User: The target is the antitoxin VbhA domain-containing protein from an unclassified Hymenobacter.

Target sequence: MASPEFTPFPPDLPPAERQARLKRQSHVTWGVAIATIAGAAPSPIVLDALQGYIDGEQSLEDLMALYNPSEADTQALAATVRREKFTR

Starting nanobody, numbered sequentially: QVQLQESGGGLVQTGGSLRLSCKASGRGFSLYDVAWSRQAPGKQREFVASIDSAGRSTYYSGSVKGRFTVSRDNAKETVYLQMNDLKPEDSAVYYCAAILLPEEGDNILALIYWGRGTQVTVSS

Folding the sequences together gives this model.
Amino acid sequence: MASPEFTPFPPDLPPAERQARLKRQSHVTWGVAIATIAGAAPSPIVLDALQGYIDGEQSLEDLMALYNPSEADTQALAATVRREKFTR
Amino acid sequence: QVQLQESGGGLVQTGGSLRLSCKASGRGFSLYDVAWSRQAPGKQREFVASIDSAGRSTYYSGSVKGRFTVSRDNAKETVYLQMNDLKPEDSAVYYCAAILLPEEGDNILALIYWGRGTQVTVSS
Repeated sequence: MASPEFTPFPPDLPPAERQARLKRQSHVTWGVAIATIAGAAPSPIVLDALQGYIDGEQSLEDLMALYNPSEADTQALAATVRREKFTR
Repeated sequence: QVQLQESGGGLVQTGGSLRLSCKASGRGFSLYDVAWSRQAPGKQREFVASIDSAGRSTYYSGSVKGRFTVSRDNAKETVYLQMNDLKPEDSAVYYCAAILLPEEGDNILALIYWGRGTQVTVSS
């Protein structure tokens, strides 16, 4: 049984914001899976940024500002951004 | 729940080609995204390529882009990795993995199922 990595949504979100957060969460779930397959588990700092993206507090530009192709723990950021580009 | 078996590896000369297959057994293969990774001895595992469940979106690492092509045939429950213009640095054990994304609204991470790997050796 997998443990949740991310904070549950507040119960009183407006329906449109709930749908937007669900979509961003799906991008993040993909990005983490791709990084995991590459042996590049995201660090707590990267996970915090991904949580901020789900919550609407971090933009795609903010995620890419943290991305460093030389740092394995940041691979989930790039994968998340790429998934968003193809699933808009 | 799904089991994966890679095949098609072997010894090939620099500049040669190989096609790897990832055959799935189990239910719901058409629901899974699939990714290829590789690992050479003493090296970190690296991402190679991925394809979504519908076969519409593909992604490649920079080191293989333009030389490798990932595709799938859901009727045969198989994903392929066509590897052209092979180089000694492509030598590795290649693994496929099936990825089941959670339904929207779930807080759980994706489930990942791994194949056992197939060896590719590229001689100079």

Reply: All structures and outcomes here come from prediction, and none is measured.

User: The first step changes the binder's D to V at position 33, D to E at 52, Y to I at 59 and I to L at 112. On the target, D33 touches W30 and forms a salt bridge with R83, D52 grazes R83, Y59 contacts W30, R82 and F86, and I112 contacts A33, T36 and I37. True or false: these edits favor predicted binding.

Reply: False; they strongly disfavor it, and no reliable pose emerges. Removing the charge opposite target R83 may contribute, but no edit is isolated. The starting design remains the current lead.

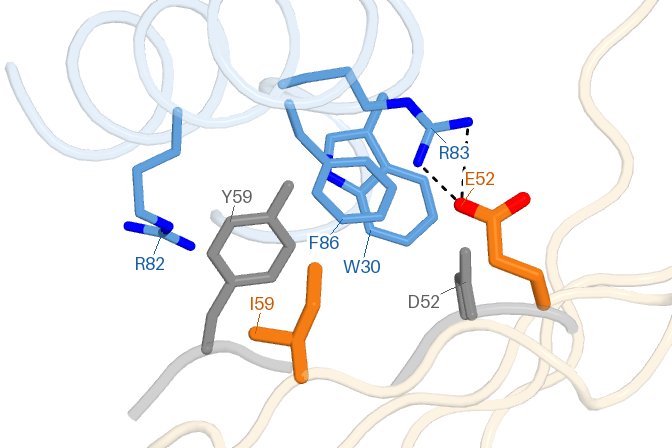
Y to I at 59 and D to E at 52 near target W30, R82, R83 and F86, with old side chains gray, new ones orange and target residues blue. Throughout, dashed lines are the polar contacts of just the one model drawn; only those that persist from model to model count as bonds in the text.

User: Does S to N at position 57, in CDR2, help or hurt in the model? The serine only brushes target F86.

Reply: It helps, and becomes the current lead. N57 rests against F86, probably thanks to its longer reach. Binder R45 also gains a hydrogen bond to the target's I37 backbone, and Y59 to target R82.

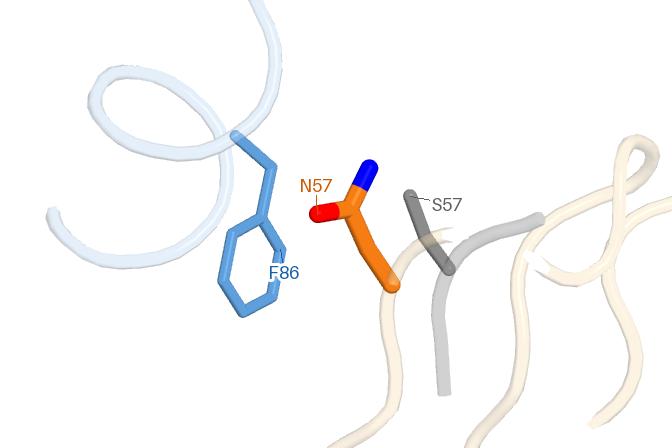
S to N at 57, beside target F86.

User: In CDR3, take A to G at 97, G to D at 105, I to V at 108 and I to L at 112. A97 touches target I37, G105 grazes L22 and Q25, I108 contacts F6, Q25 and T29, and I112 covers A33, T36 and I37. Tighter or looser predicted binding?

Reply: Much looser, with no dependable pose. Two edits alter the nonpolar cover over target I37, a possible cause. The current lead stays.

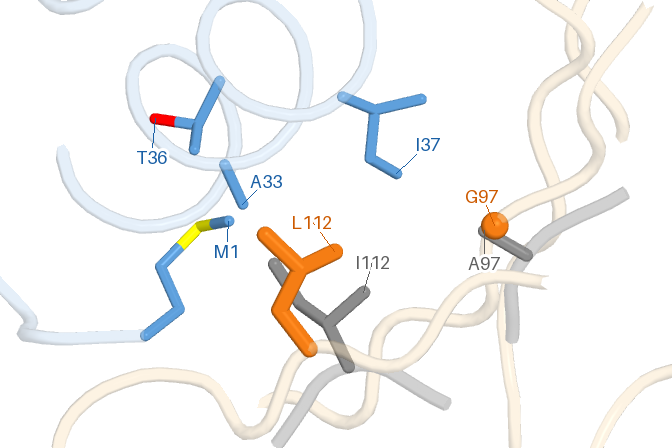
I to L at 112 and A to G at 97, with target M1, A33, T36 and I37.

User: If we make G to S at 105 and I to E at 112, which have those same contacts, do we lose predicted affinity?

Reply: Yes, it falls sharply, and the model cannot place the binder with confidence. A charge against a largely nonpolar patch is probably costly, though the serine may contribute. Neither edit is kept.

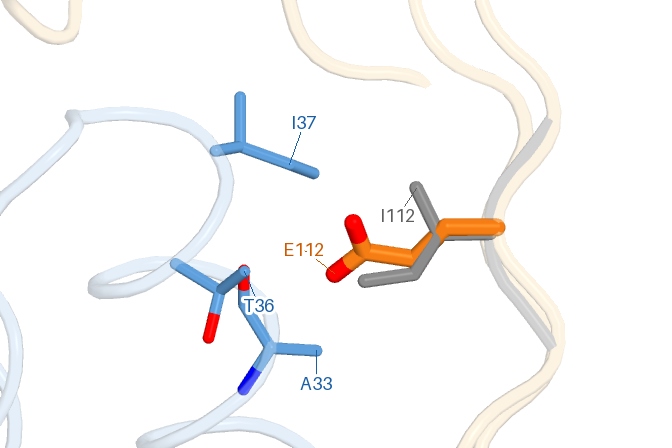
I to E at 112, overlaid on the earlier pose, with target A33, T36 and I37.

User: Binder D106 lightly touches target Q25. Is D to S at 106 predicted to outperform the current lead?

Reply: No, it underperforms and is dropped. The S106 backbone hydrogen-bonds to Q25, and binder N107 and L109 reach target F6 and V32, but N57 leaves target F86. These mixed shifts offer no clear explanation.

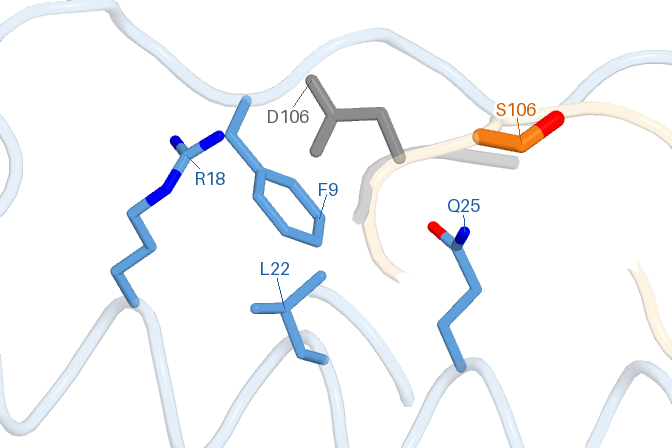
D to S at 106, with target F9, R18, L22 and Q25.

User: Rate I to V at 108 with L to I at 109 for predicted binding: helps, hurts or neutral? I108 lies against target F6 and Q25, its backbone bonding to T29, and L109 touches S3.

Reply: Helps greatly, and the pair enters the current lead. V108 keeps that bond and nestles against target Q25, S26 and T29, while I109 just grazes T29. Binder S37 reaches target I37 and D106 reaches F9 and R18, although Y59 loses its hydrogen bond to R82. The loop may sit better along the helix, but neither edit alone can be credited.

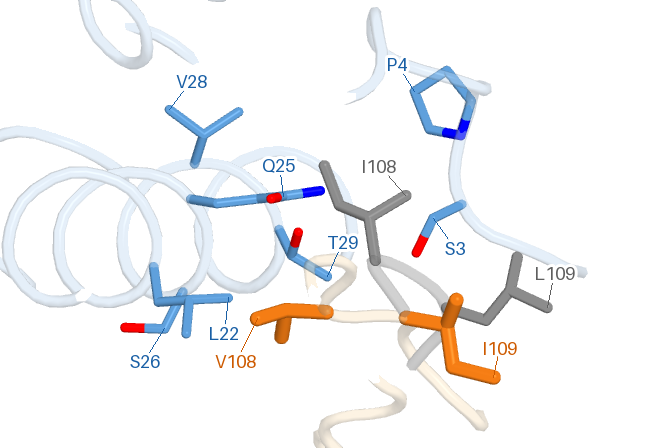
I to V at 108 and L to I at 109, with target S3, P4, L22, Q25, S26, V28 and T29.

User: Binder E103 skims target L22. True or false: E to Q at 103 favors predicted binding.

Reply: False; it strongly disfavors it and is set aside. Q103 has no lasting contact. Binder S37 loses target I37, D106 loses its packing on R18, and N107 its hydrogen bond to Q25. In this version of the loop, the edit may shift its neighbors.

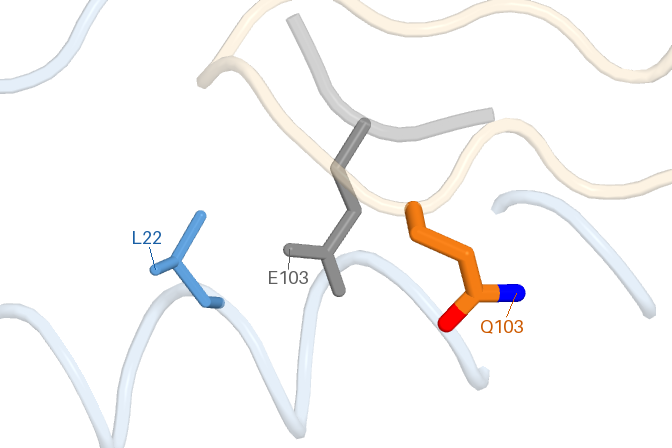
E to Q at 103, near target L22.

User: Does E to Q at 103 together with N to T at 107 help or hurt the prediction? E103 skims target L22, and N107 hydrogen-bonds to Q25.

Reply: It hurts badly, so the current lead stands. Neither new residue holds a contact. Binder P102 gains target T29, but S37 loses I37 and D106 slips off F9 and R18, again suggesting a displaced loop.

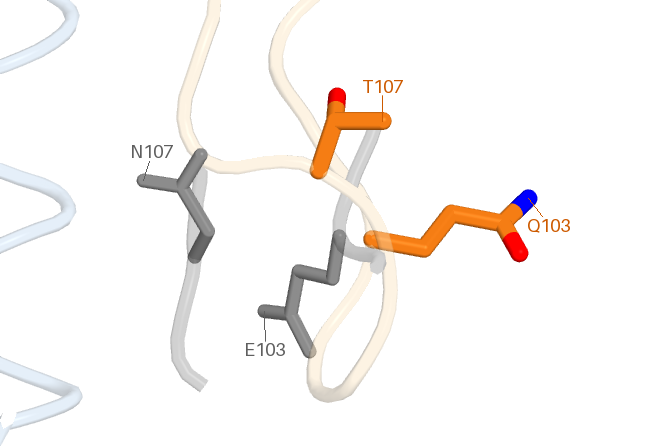
N to T at 107 and E to Q at 103, with the old binder overlaid on the new pose and no target residue near enough to draw.

User: Consider A to S at 35, N to F at 57, L to S at 101 and E to M at 103. On the target, A35 touches I37, N57 touches F86, L101 touches T29 and W30, and E103 skims L22. Tighter or looser in the model?

Reply: Far looser, and nothing carries forward. S35 and F57 keep their partners and M103 settles on L22, but S101 holds nothing. Binder S37 and I112 also lose target I37 and T36, respectively. Uncovering W30 is a plausible cost, though not an isolated one.

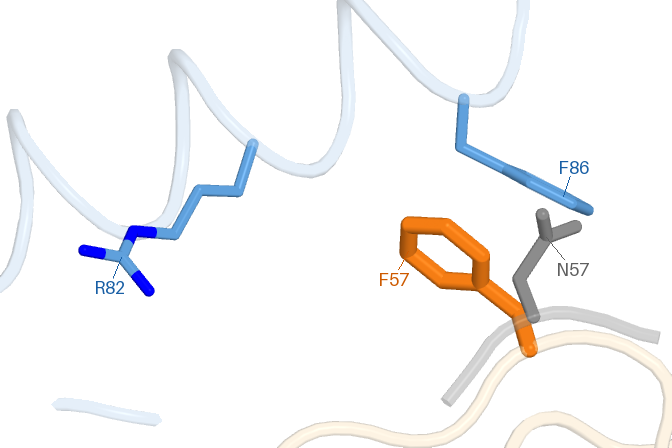
N to F at 57, with target R82 and F86.

User: If we make N to V at 57 and V to Q at 108, do we lose predicted affinity? N57 touches target F86, and V108 fits against Q25, S26 and T29.

Reply: Yes, it drops steeply, and both are discarded. V57 still meets F86, and binder Y59 gains target W30 and F86. However, Q108 merely brushes T29, without the backbone hydrogen bond, and D106 loses its packing on R18. A long polar side chain may fit poorly at 108.

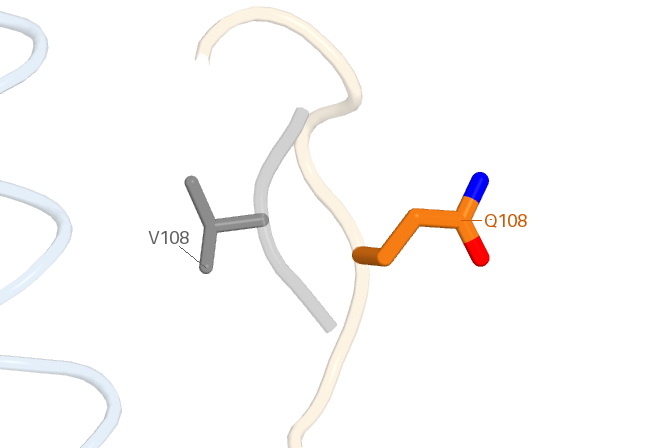
V to Q at 108, with the old binder overlaid on the new pose and no target residue near enough to draw.

User: Take L to Y at 100, P to Y at 102, E to Q at 103 and N to T at 107. L100 and P102 have no stable contacts, E103 skims target L22, and N107 bonds to Q25. Is this variant predicted to outperform the current lead?

Reply: Yes, it outperforms, and all four edits carry forward. Q103 packs against target L22, and T107 grazes F6, L22 and Q25. Binder I99 gains target A33, L101 trades T29 for S26, and the D106 backbone bonds to Q25, while some packing by D106 and V108 is lost. The edits at 103 and 107 fare badly by themselves, so the tyrosines together make the difference. Neither steadily touches the target, so they may act by shaping the loop.

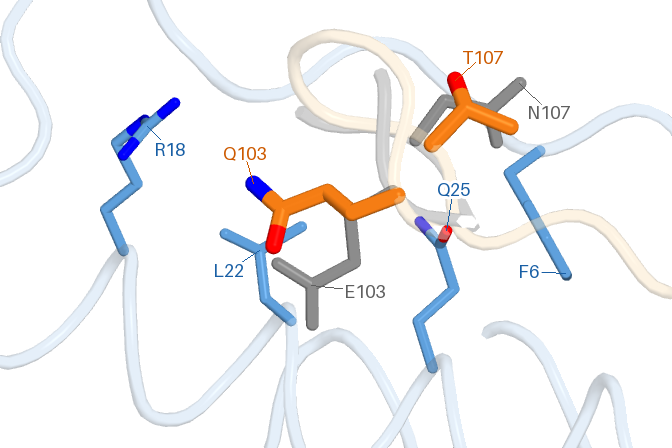
N to T at 107 and E to Q at 103, with target F6, R18, L22 and Q25.

User: Rate the predicted effect of Y to E at 59, L to F at 101, D to W at 106 and T to H at 107. Y59 touches target R82, L101 touches S26 and W30, and T107 has only its light contacts. D106 touches F9, bonds to Q25 and forms a salt bridge with R18.

Reply: They hurt severely, leaving the current lead unchanged. E59 forms a salt bridge with target R82, F101 meets T29 and W30, W106 meets F9 and R18, and H107 reaches F6 and P8. These contacts may not repay losing the R18 salt bridge, binder D33's hydrogen bond to target W30 and I99's contact with I34.

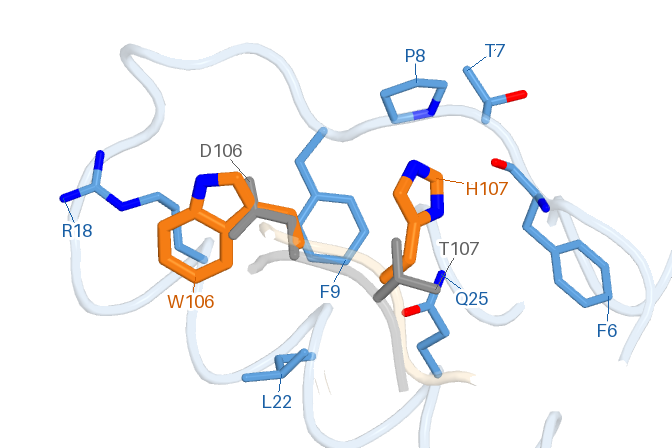
D to W at 106 and T to H at 107, with target F6, T7, P8, F9, R18, L22 and Q25.

User: D33 bonds to target W30 and R83, while Y59, L101 and D106 sit as before. True or false: D to S at 33, Y to F at 59, L to V at 101 and D to E at 106 favor predicted binding.

Reply: False; they disfavor it heavily and are dropped. F59 keeps target R82, V101 meets T29 and W30, and E106 keeps F9 and R18 but not Q25. S33 only leans on W30, and binder I99 exchanges target A33 and I34 for W30. The missing R83 salt bridge is one likely cost.

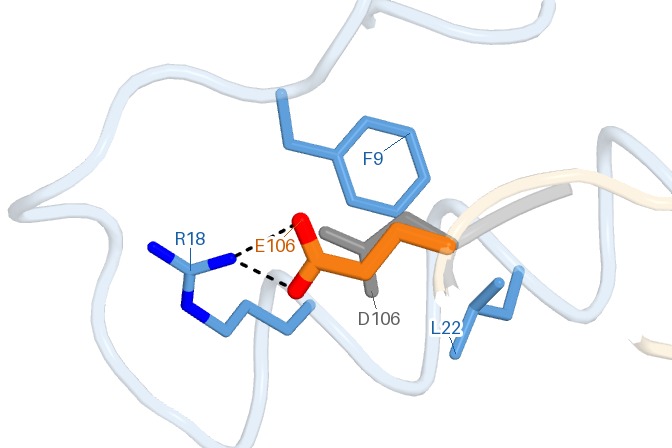
D to E at 106, with target F9, R18 and L22.

User: Do L to E at 101 and D to E at 106 help or hurt in the model? L101 rests on target S26 and W30, and D106 holds F9, R18 and Q25.

Reply: They hurt, and neither is kept. E106 preserves the aspartate's contacts, and E101 hydrogen-bonds to S26 and the W30 backbone while still touching W30. The contacts don't explain the loss, though taking a carboxylate out of water may cost more than those bonds return.

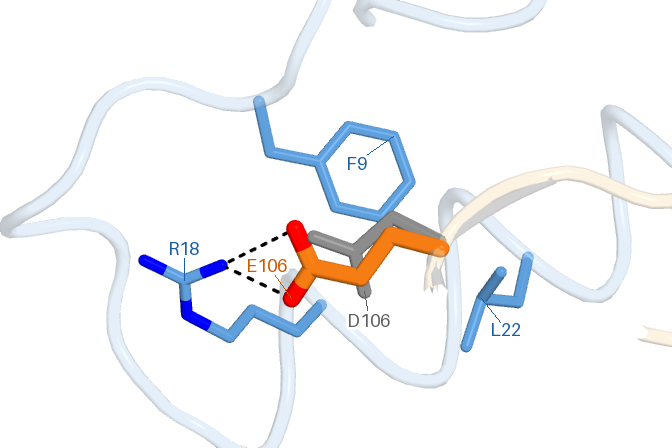
D to E at 106, beside target F9, R18 and L22.

User: Take D to S at 33, A to K at 35, D to N at 106 and I to P at 112. The aspartates pair with target R83 and R18, A35 touches I37, and I112 covers A2, A33, T36 and I37. Tighter or looser predicted binding?

Reply: Far looser, with no trustworthy pose, so the current lead holds. Both acidic partners vanish, and lysine and proline probably suit the I37 patch poorly, but their shares cannot be separated.

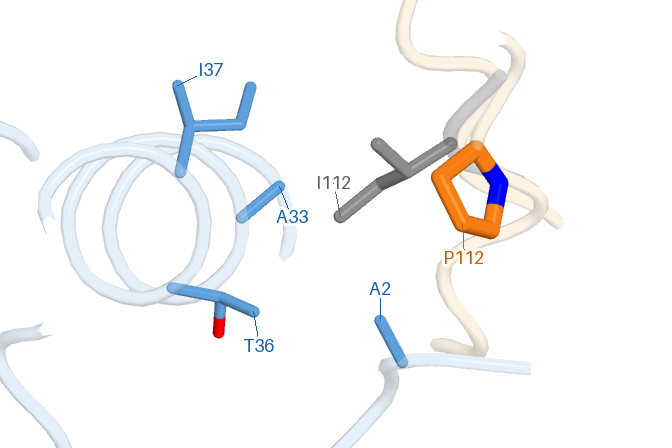
I to P at 112, overlaid on the earlier pose, with target A2, A33, T36 and I37.

User: If we make only L to F at 101, where leucine touches target S26 and W30, do we lose predicted affinity?

Reply: Yes, it falls, and the leucine stays. F101 keeps W30 but trades S26 for T29, and binder I99 loses target I34. The ring may fit this spot less well and nudge the loop.

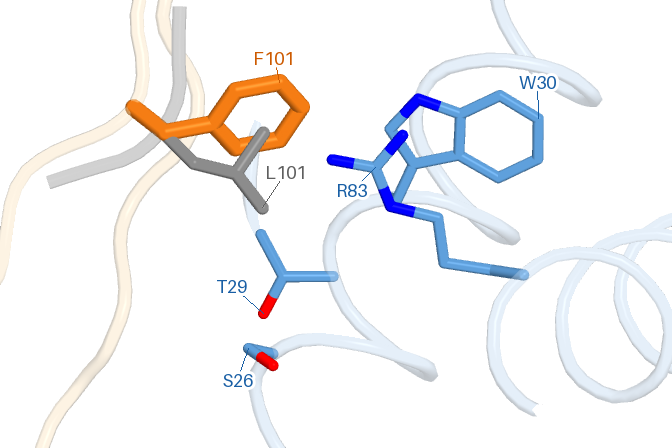
L to F at 101, with target S26, T29, W30 and R83.

User: Which design is best overall, and what does this target want?

Reply: The current lead, with N57, Y100, Y102, Q103, T107, V108 and I109, is predicted to bind far better than the start, with a confidently modelled interface.

Final sequence: QVQLQESGGGLVQTGGSLRLSCKASGRGFSLYDVAWSRQAPGKQREFVASIDSAGRNTYYSGSVKGRFTVSRDNAKETVYLQMNDLKPEDSAVYYCAAIYLYQEGDTVIALIYWGRGTQVTVSS

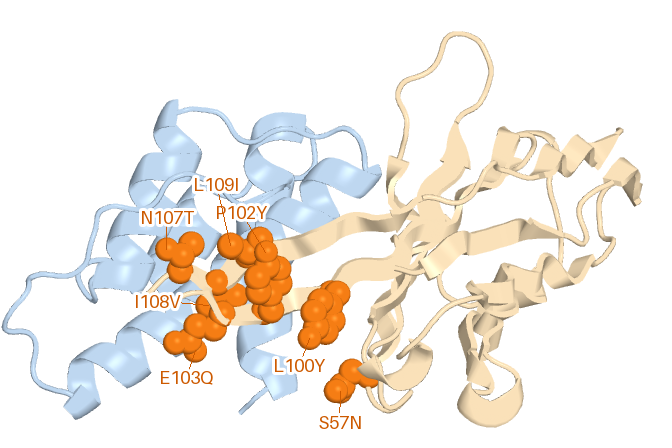
The final complex, with the target pale blue, the binder pale orange and side chains that differ from the start as orange spheres.

The predictions favor a mostly nonpolar cover over target A33, I34, T36 and I37, supplied by binder A35, F47, A97, I99, I112 and W114. Along the same helix, they favor leucine at 101 against target W30 and a compact valine at 108, whose backbone bonds to Q25 and T29. Around this core, they favor aspartates at 33 and 106 opposite target R83 and R18, and asparagine at 57 against F86. Binder Q103 and T107 are favored only in company with Y100 and Y102.

They argue against removing those acids, putting charge near target I37, lengthening 108 into glutamine or replacing L101 or I112, although much of that evidence comes from combined edits. Extra contacts alone do not ensure better predicted binding when the rest of CDR3 loses its fit.